# Nanobody mutations at a helix, loop and strand of a bacterial sulfotransferase

The site on this bacterial sulfotransferase family protein posed a problem of mixed chemistry. Along a helix, a loop and a short strand, small nonpolar residues lay among charged side chains and exposed backbone. A binder had to cover the nonpolar parts while offering hydrogen bonds to any polar groups it took away from water.

Target sequence: MRVFVLNTGRCGSVTFANACGELTDFAVGHESRAHLAGDDRLDFPERHIEVDNRLSWFLGELDERYGDEPLYVHLRRDPEQVARSFARRWDSGDPAGVITAFAGALVKRRTPWPQEQRLEVCRYYVRTVTANIETFLADKPRQMTVWLDEADEWFPLFWERLGGKGDFDAALKHFEVRHNAS

Starting nanobody (VHH) sequence: QVQLVETGGGLVQPGGSLRLSCTASGFNFSYFAMNWVRQAPGKGLEWLSGIEGDSGTTSYADSVKGRFTISRDNAKNTLYLQMNSLQPDDTAVYFCARSYVDNLSSDLSPMAYWGQGTQVTVSS

The two are predicted to dock like this:
């Protein structure tokens, strides 16, 4: 079984990957092949969980290669929070960032986006990628849509679906948010 | 029940060599990046080297590059560190550590499980 965790970015990918690292019988990657091109980019072994938001740019080839065999997980977070997270990172200077590629190259823009327009560009990114993932998943028999802040509800089902072995309680704790007393 | 057990530490003269081993159990060894980390007396943890399970890709800290060689035998669930040209400042407890994932990182935060360590002492 292969598992592909699809998301827009800024949805808790590291948290998800680390939680999966408590499994003893699955390999886990986080953007593990994101630096590769050609046939190697999507060449994932059996019993592998890949958490990589950049896979949303390769959905056609992912379908051609693996079809219905994988479990596809759509990892979601509130889309407004995701968009605002991207907007706060706009000036980070990461040339490999997905928002940089989208806002500058995919939306073919000759001049820099005004600061006041950045959040709306990020909302458009989130909407566009989410729609592509949902369209890709529409006929997949093996899928889960999961919300980052609802892990208590879905993570036990995910673990059981994998036939998971390992420290389940330690894995689930990765999703806990430390609450302030106020 | 993830277990990591380091062996092969001991006393060695400056310029000498040692080979450390780490035997792993309780998980699928080939699925995870494995690392060597040391702690010198009175100092913090220092990441030394890592090796991916699937690709066998290696990485080294500058302090040990060219002197230390990481390797693994996935059939024996064993990680190795060949240490050459040892100096007194290589004296430390050496730990085997498993990452949460099969990616290399020089940060210690993705190290999920640790062995109890083996003492290496370099002294004349």

All structures and binding effects described here were computed, not measured. Residues are numbered sequentially along each chain, with no antibody numbering scheme.

In the starting model, the binder's CDR1 lay over target residues Gly21 to Ala27. CDR3 spanned the helix and the strand, and Asp54 of CDR2 formed a salt bridge with target Arg33. Each step mutated the best design so far, called the parent, and was compared with it.

## Step 1: Y31W

Y31W, in CDR1, was computed to be strongly unfavorable, and the parent was kept. Tyr31 had rested against target Asp25, Phe26 and Ala27, where the loop runs into the strand. With tryptophan, the binder could not be placed reliably. An aromatic ring alone was apparently not enough, and the larger indole may have fitted this patch poorly.

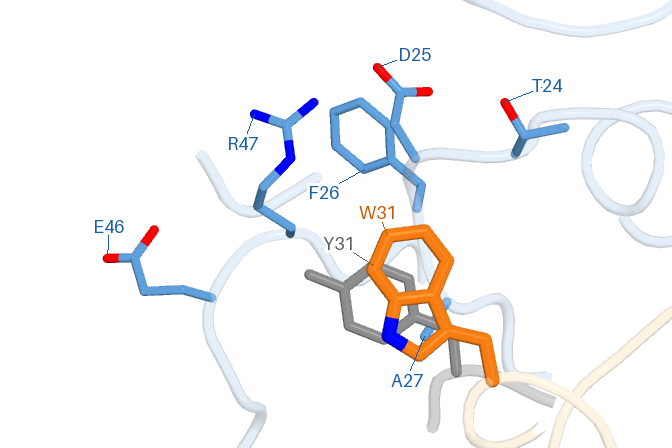
Y31W beside target Asp25, Phe26 and Ala27, with the old side chain gray, the new one orange and target residues blue. These views use one predicted model apiece and draw its polar contacts as dashes; the text follows the consensus of the predictions, so the two can differ.

## Step 2: P110R

The CDR3 mutation P110R was computed to be favorable, and the variant became the parent. Pro110 had made no persistent contact with the target, whereas arginine brushed target Val14 and Asn18 on the helix and His30 on the strand. A long polar side chain may have helped by reaching across the gap. The contacts were light, however, and removing proline's backbone constraint could also have mattered.

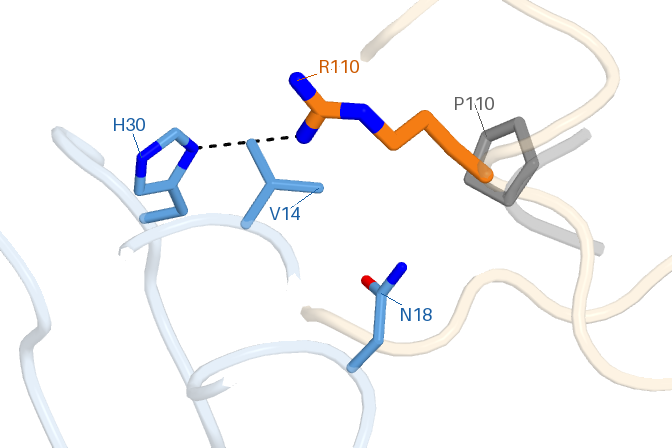
P110R with target Val14, Asn18 and His30.

## Step 3: Y31N

Y31N was computed to be highly unfavorable and was dropped. In place of the tyrosine's fit against target Asp25, Phe26 and Ala27, there was no dependable model of the complex. Asparagine can form hydrogen bonds, but it probably lacked the reach and flat surface needed to cover this stretch.

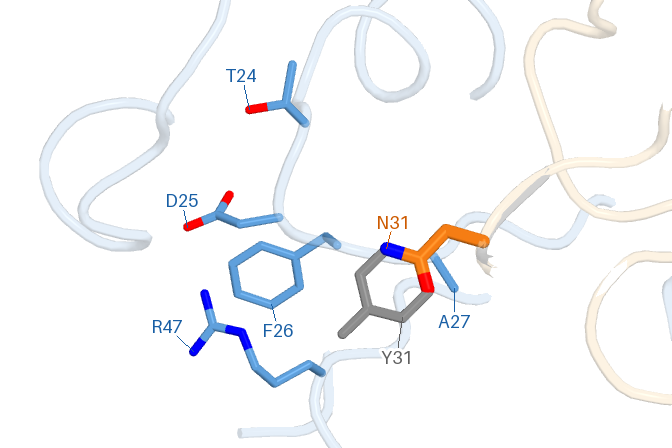
Y31N laid onto the parent's pose, near target Asp25, Phe26 and Ala27.

## Step 4: R110E

The charge reversal R110E was computed to be strongly unfavorable, so arginine stayed. Its light contacts with target Val14, Asn18 and His30 gave way to an uncertain binding arrangement. A carboxylate may have been costly to bury against a helix that also carries target Glu22. That would argue against negative charge here without showing that positive charge was required.

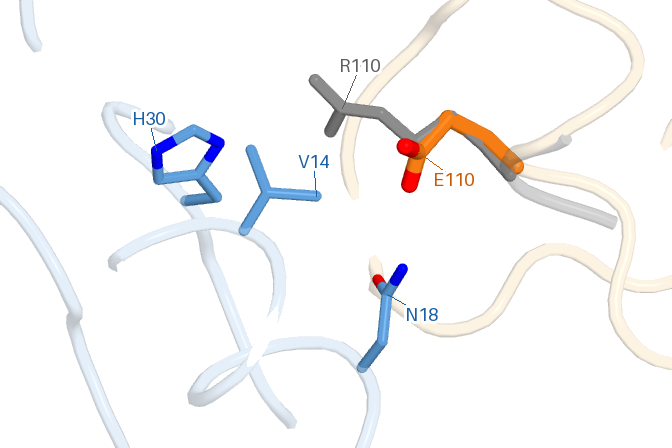
R110E near target Val14, Asn18 and His30.

## Step 5: D102N

D102N, in CDR3, was computed to be about neutral, and the parent kept Asp102. Both residues made the same backbone-to-backbone hydrogen bond with Val28 of the target strand. Such a bond does not involve the side chain, which plausibly let an amide stand in for an acid of similar shape.

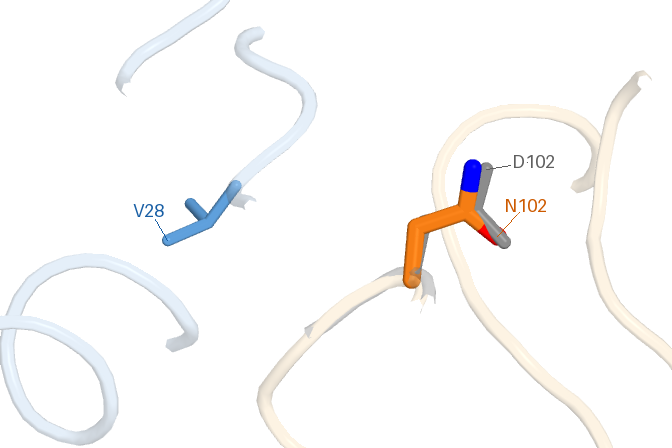
D102N opposite target Val28.

## Step 6: R98S+D102R

Together, R98S+D102R were computed to be very unfavorable, and neither was retained. In the parent's CDR3, Arg98 had hydrogen-bonded to the backbone of target Gly21, and Asp102 had paired with target Val28. The variant had no trustworthy pose. Serine was probably too short to replace the arginine, while arginine at 102 added bulk and reversed a charge beside the strand. The two effects could not be separated.

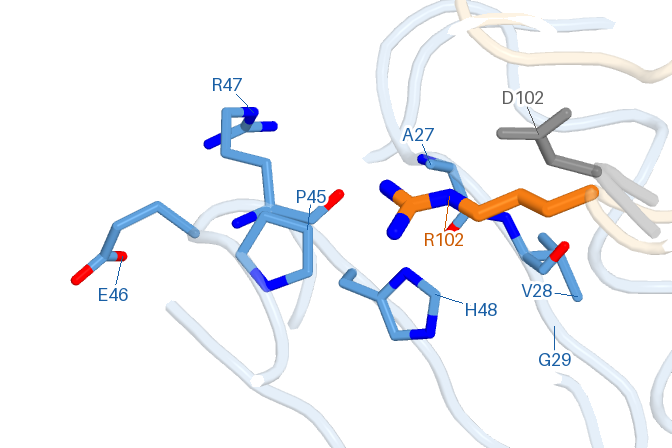
D102R laid onto the parent's pose, near target Ala27, Val28, Gly29 and Arg47.

## Step 7: Y31M

Y31M was computed to be unfavorable by a wide margin, leaving the parent unchanged. No well-defined complex replaced the one in which Tyr31 covered target Asp25, Phe26 and Ala27. Methionine is hydrophobic but flexible and has no hydroxyl, so the result suggested that this patch needed more than nonpolar bulk.

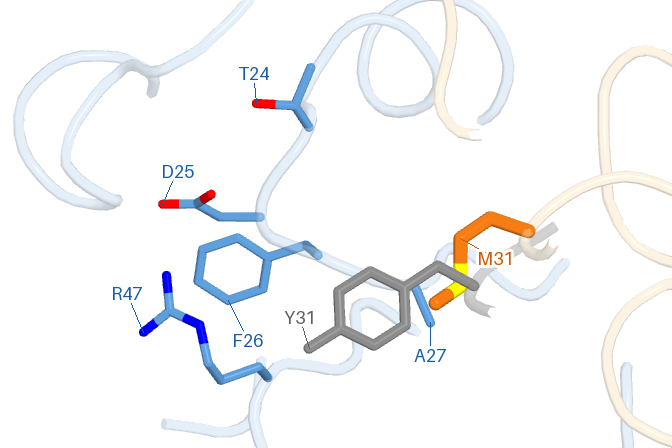
Y31M beside target Asp25, Phe26 and Ala27.

## Step 8: Y31H+N103Y

The pair Y31H+N103Y was computed to be strongly unfavorable and was set aside. Tyr31 had covered target Asp25 to Ala27, while Asn103 in CDR3 had hydrogen-bonded to the backbone of target His30 and leaned on Ser32. The variant's position on the target was unresolved. Histidine offered a smaller, more polar ring, and tyrosine at 103 replaced a compact amide with a bulky group. Either could have caused the loss.

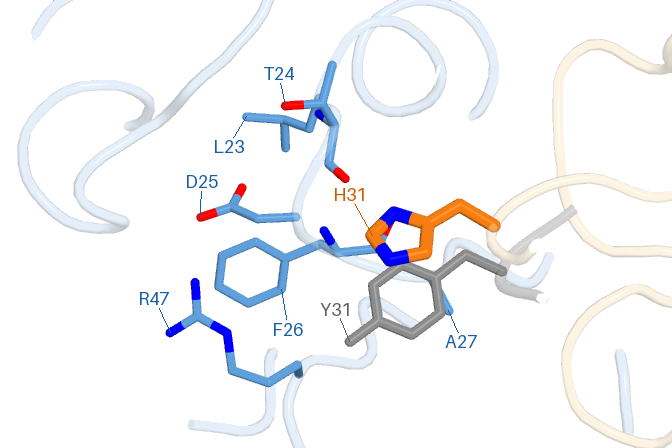
Y31H with target residues Leu23 to Ala27 and Arg47.

## Step 9: R98Y

R98Y was computed to be highly unfavorable, and Arg98 remained. The arginine had bonded to the backbone of target Gly21, near the end of the helix, but tyrosine gave no reliable docking. Carbonyls near a helix end are often free to accept hydrogen bonds. A flexible, positively charged donor probably served this one better than a rigid phenol could.

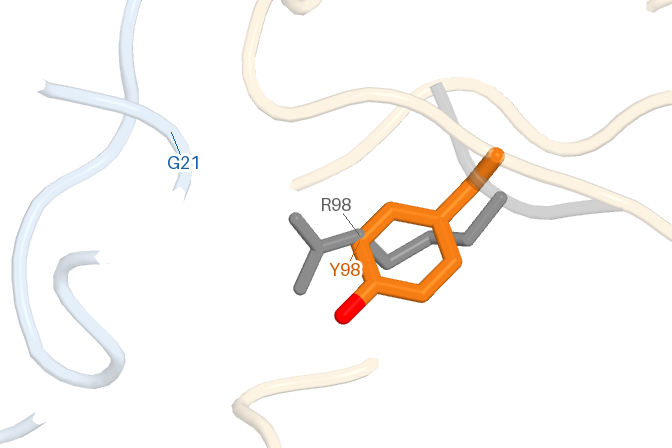
R98Y laid onto the parent's pose, beside target Gly21.

## Step 10: Y31W+D102F

Combining Y31W+D102F was computed to be very unfavorable, so the parent stood. Neither the packing against target Asp25 to Ala27 nor the backbone bond to target Val28 could be confirmed, because the complex was poorly defined. Y31W alone had been damaging in the starting design and may have sufficed here. The step therefore said little about phenylalanine at 102.

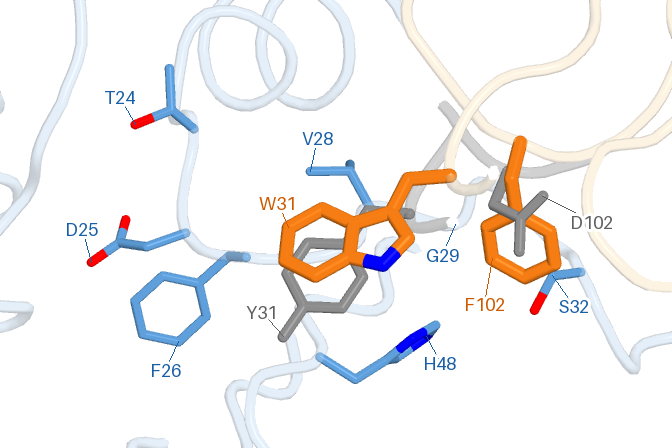
Y31W+D102F with target Asp25, Phe26, Val28 and Gly29.

## Step 11: V101W

In CDR3, V101W was computed to be strongly unfavorable and was not kept. Val101 had nestled against target Ala17 and Val28, a small nonpolar patch between helix and strand. The tryptophan variant found no convincing placement. Its indole was probably too large for that space, and crowding there could also have disturbed the neighboring backbone pairing.

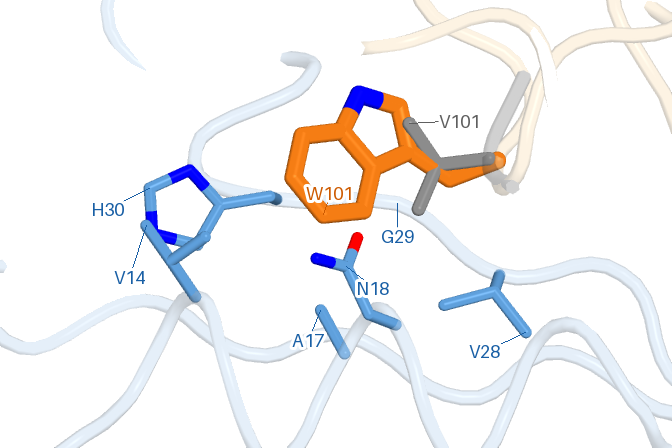
V101W among target Val14, Ala17, Asn18 and Val28.

## Step 12: F27N

The CDR1 mutation F27N was computed to be very unfavorable, and phenylalanine was retained. Phe27 only grazed target Thr24 in this parent, yet its replacement left the binding mode uncertain. So light a contact did not explain the size of the loss. The ring may have supported the shape of CDR1 itself, as aromatic residues at this position often do.

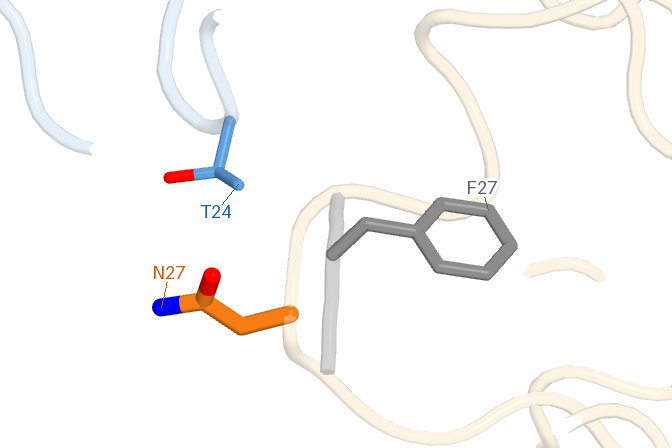
F27N laid onto the parent's pose, next to target Thr24.

## Step 13: N28S+R110Q

N28S+R110Q was computed to be strongly favorable, and both mutations passed into the new parent. Asn28 in CDR1 had only skimmed target Thr24 in the previous parent. Ser28 made a backbone-to-backbone hydrogen bond with that residue, as Asn28 had in the starting design, and its side chain also bonded to the Thr24 backbone.

In CDR3, Gln110 exchanged arginine's glancing contacts for a hydrogen bond to target Asn18. Shorter polar groups seemed to meet their partners more precisely at both sites, although this step alone could not divide the credit.

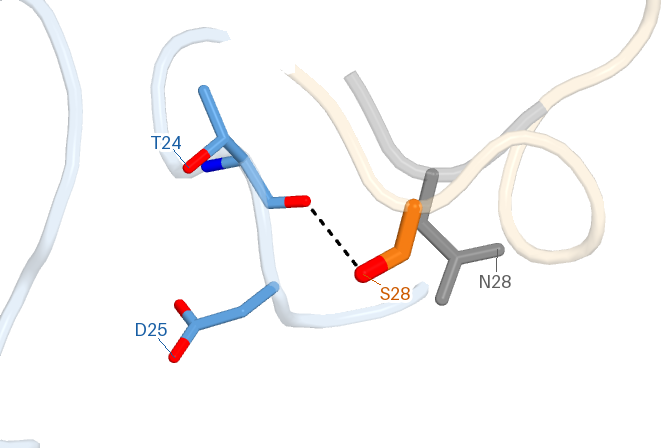
N28S beside target Thr24 and Asp25.

## Step 14: S28I+Y31G

The double mutation S28I+Y31G was computed to be highly unfavorable and was discarded. Ile28 lay against target Asp25 and Phe26 instead of hydrogen-bonding to Thr24. Gly31, with no side chain to replace the tyrosine ring, made only faint contact with target Ala27 and Val28.

The binder also shifted, and its Phe27, Phe32 and Tyr113 lost their packing against target Thr24, Gly21 and Glu22, respectively. This suggested that one or both mutated positions helped align the wider interface.

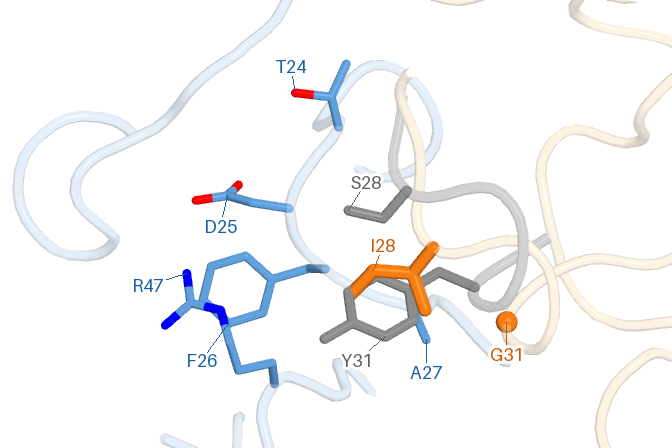
S28I+Y31G with target Thr24, Asp25, Phe26 and Ala27.

## Step 15: S28Y+V101I

S28Y+V101I was computed to be unfavorable by a large margin, and the parent was kept. Ser28 had bonded to target Thr24 and Val101 had fitted against target Ala17 and Val28, but the variant yielded no credible pose. Tyrosine may have crowded the target loop, or isoleucine's extra carbon may have overfilled the nonpolar patch. Neither mutation was tried alone.

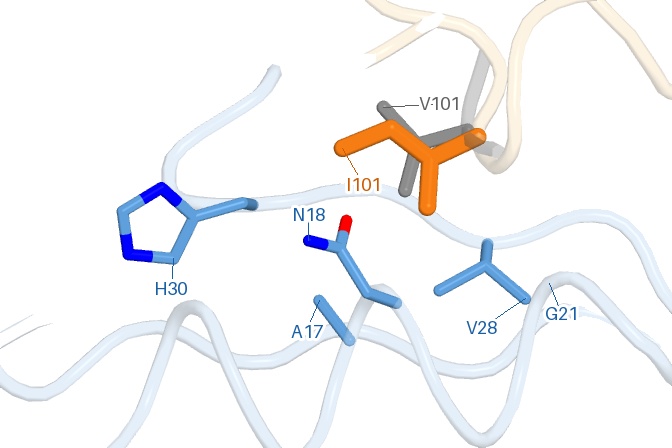
V101I near target Ala17, Asn18, Gly21 and Val28.

## Step 16: Q110R

The reversion Q110R was computed to be strongly unfavorable, so Gln110 stayed. The hydrogen bond to target Asn18 was replaced by marginal contacts with target Val14, Asn18 and His30. Because Ser28 was unchanged, this step isolated glutamine's advantage over arginine. Across the residues tried at 110, a neutral amide with moderate reach appeared to suit the site best, with arginine better than proline or glutamate.

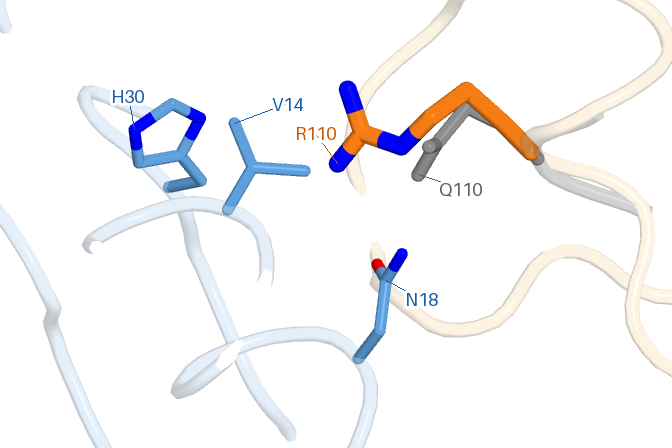
Q110R facing target Val14, Asn18 and His30.

## Step 17: D102N

In the parent carrying Ser28 and Gln110, D102N was computed to be favorable and was adopted. The backbone hydrogen bond to target Val28 persisted, so the contacts did not explain the gain. The same mutation had been neutral in step 5. One possibility is that removing a negative charge from CDR3 became useful once Arg110 was no longer there to balance it.

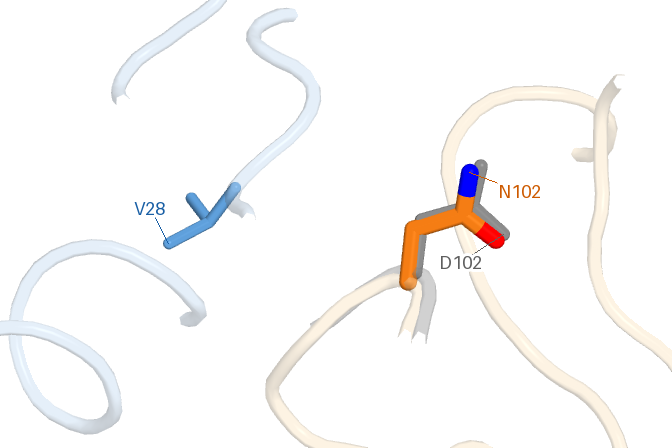
D102N alongside target Val28.

## The final design: N28S+D102N+P110Q

The best design overall carried N28S+D102N+P110Q and was computed to be far more favorable than the start.

Final sequence: QVQLVETGGGLVQPGGSLRLSCTASGFSFSYFAMNWVRQAPGKGLEWLSGIEGDSGTTSYADSVKGRFTISRDNAKNTLYLQMNSLQPDDTAVYFCARSYVNNLSSDLSQMAYWGQGTQVTVSS

Its interface was predicted with confidence. Neither the starting salt bridge from binder Asp54 to target Arg33 nor the bond from Gln110 to target Asn18 appeared among its steady contacts. The predicted preference for glutamine was therefore better supported than any single explanation of it.

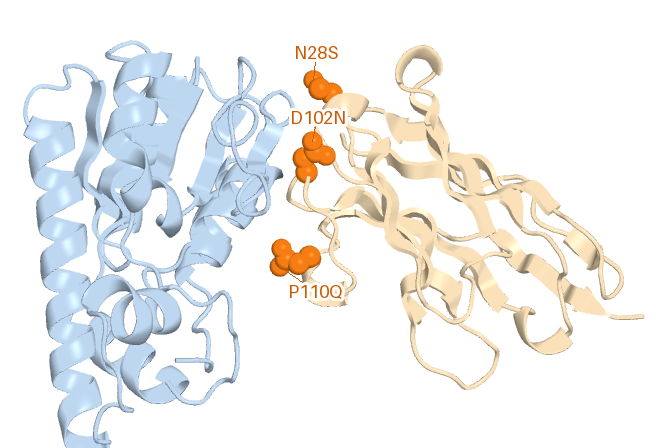
The whole final complex, with the target pale blue, the binder pale orange and the side chains that differ from the start as orange spheres.

## What this target wants from a binder

The predictions favored a binder that hydrogen-bonded to the target's exposed backbone. Small, polar Ser28 met target Thr24, and the long donor Arg98 reached target Gly21. Asn102 paired through its own backbone with target Val28, and the compact amide of Asn103 met target His30. Neutral amides were preferred at binder position 110 and, with Ser28 and Gln110 present, at 102.

Around those bonds, the models favored closely sized packing: Tyr31 over target Asp25 to Ala27, Val101 against target Ala17 and Val28, and Phe27 beside target Thr24. The binder's aromatic Phe32, Tyr100 and Tyr113 also lined the helix but were never varied.

The predictions argued against replacing binder Tyr31 with tryptophan, asparagine or methionine, and against asparagine at 27, tyrosine at 98, tryptophan at 101 and glutamate at 110. Bulky residues at 28, 102 and 103 appeared only in unfavorable pairs, so the case against each of them remained less certain.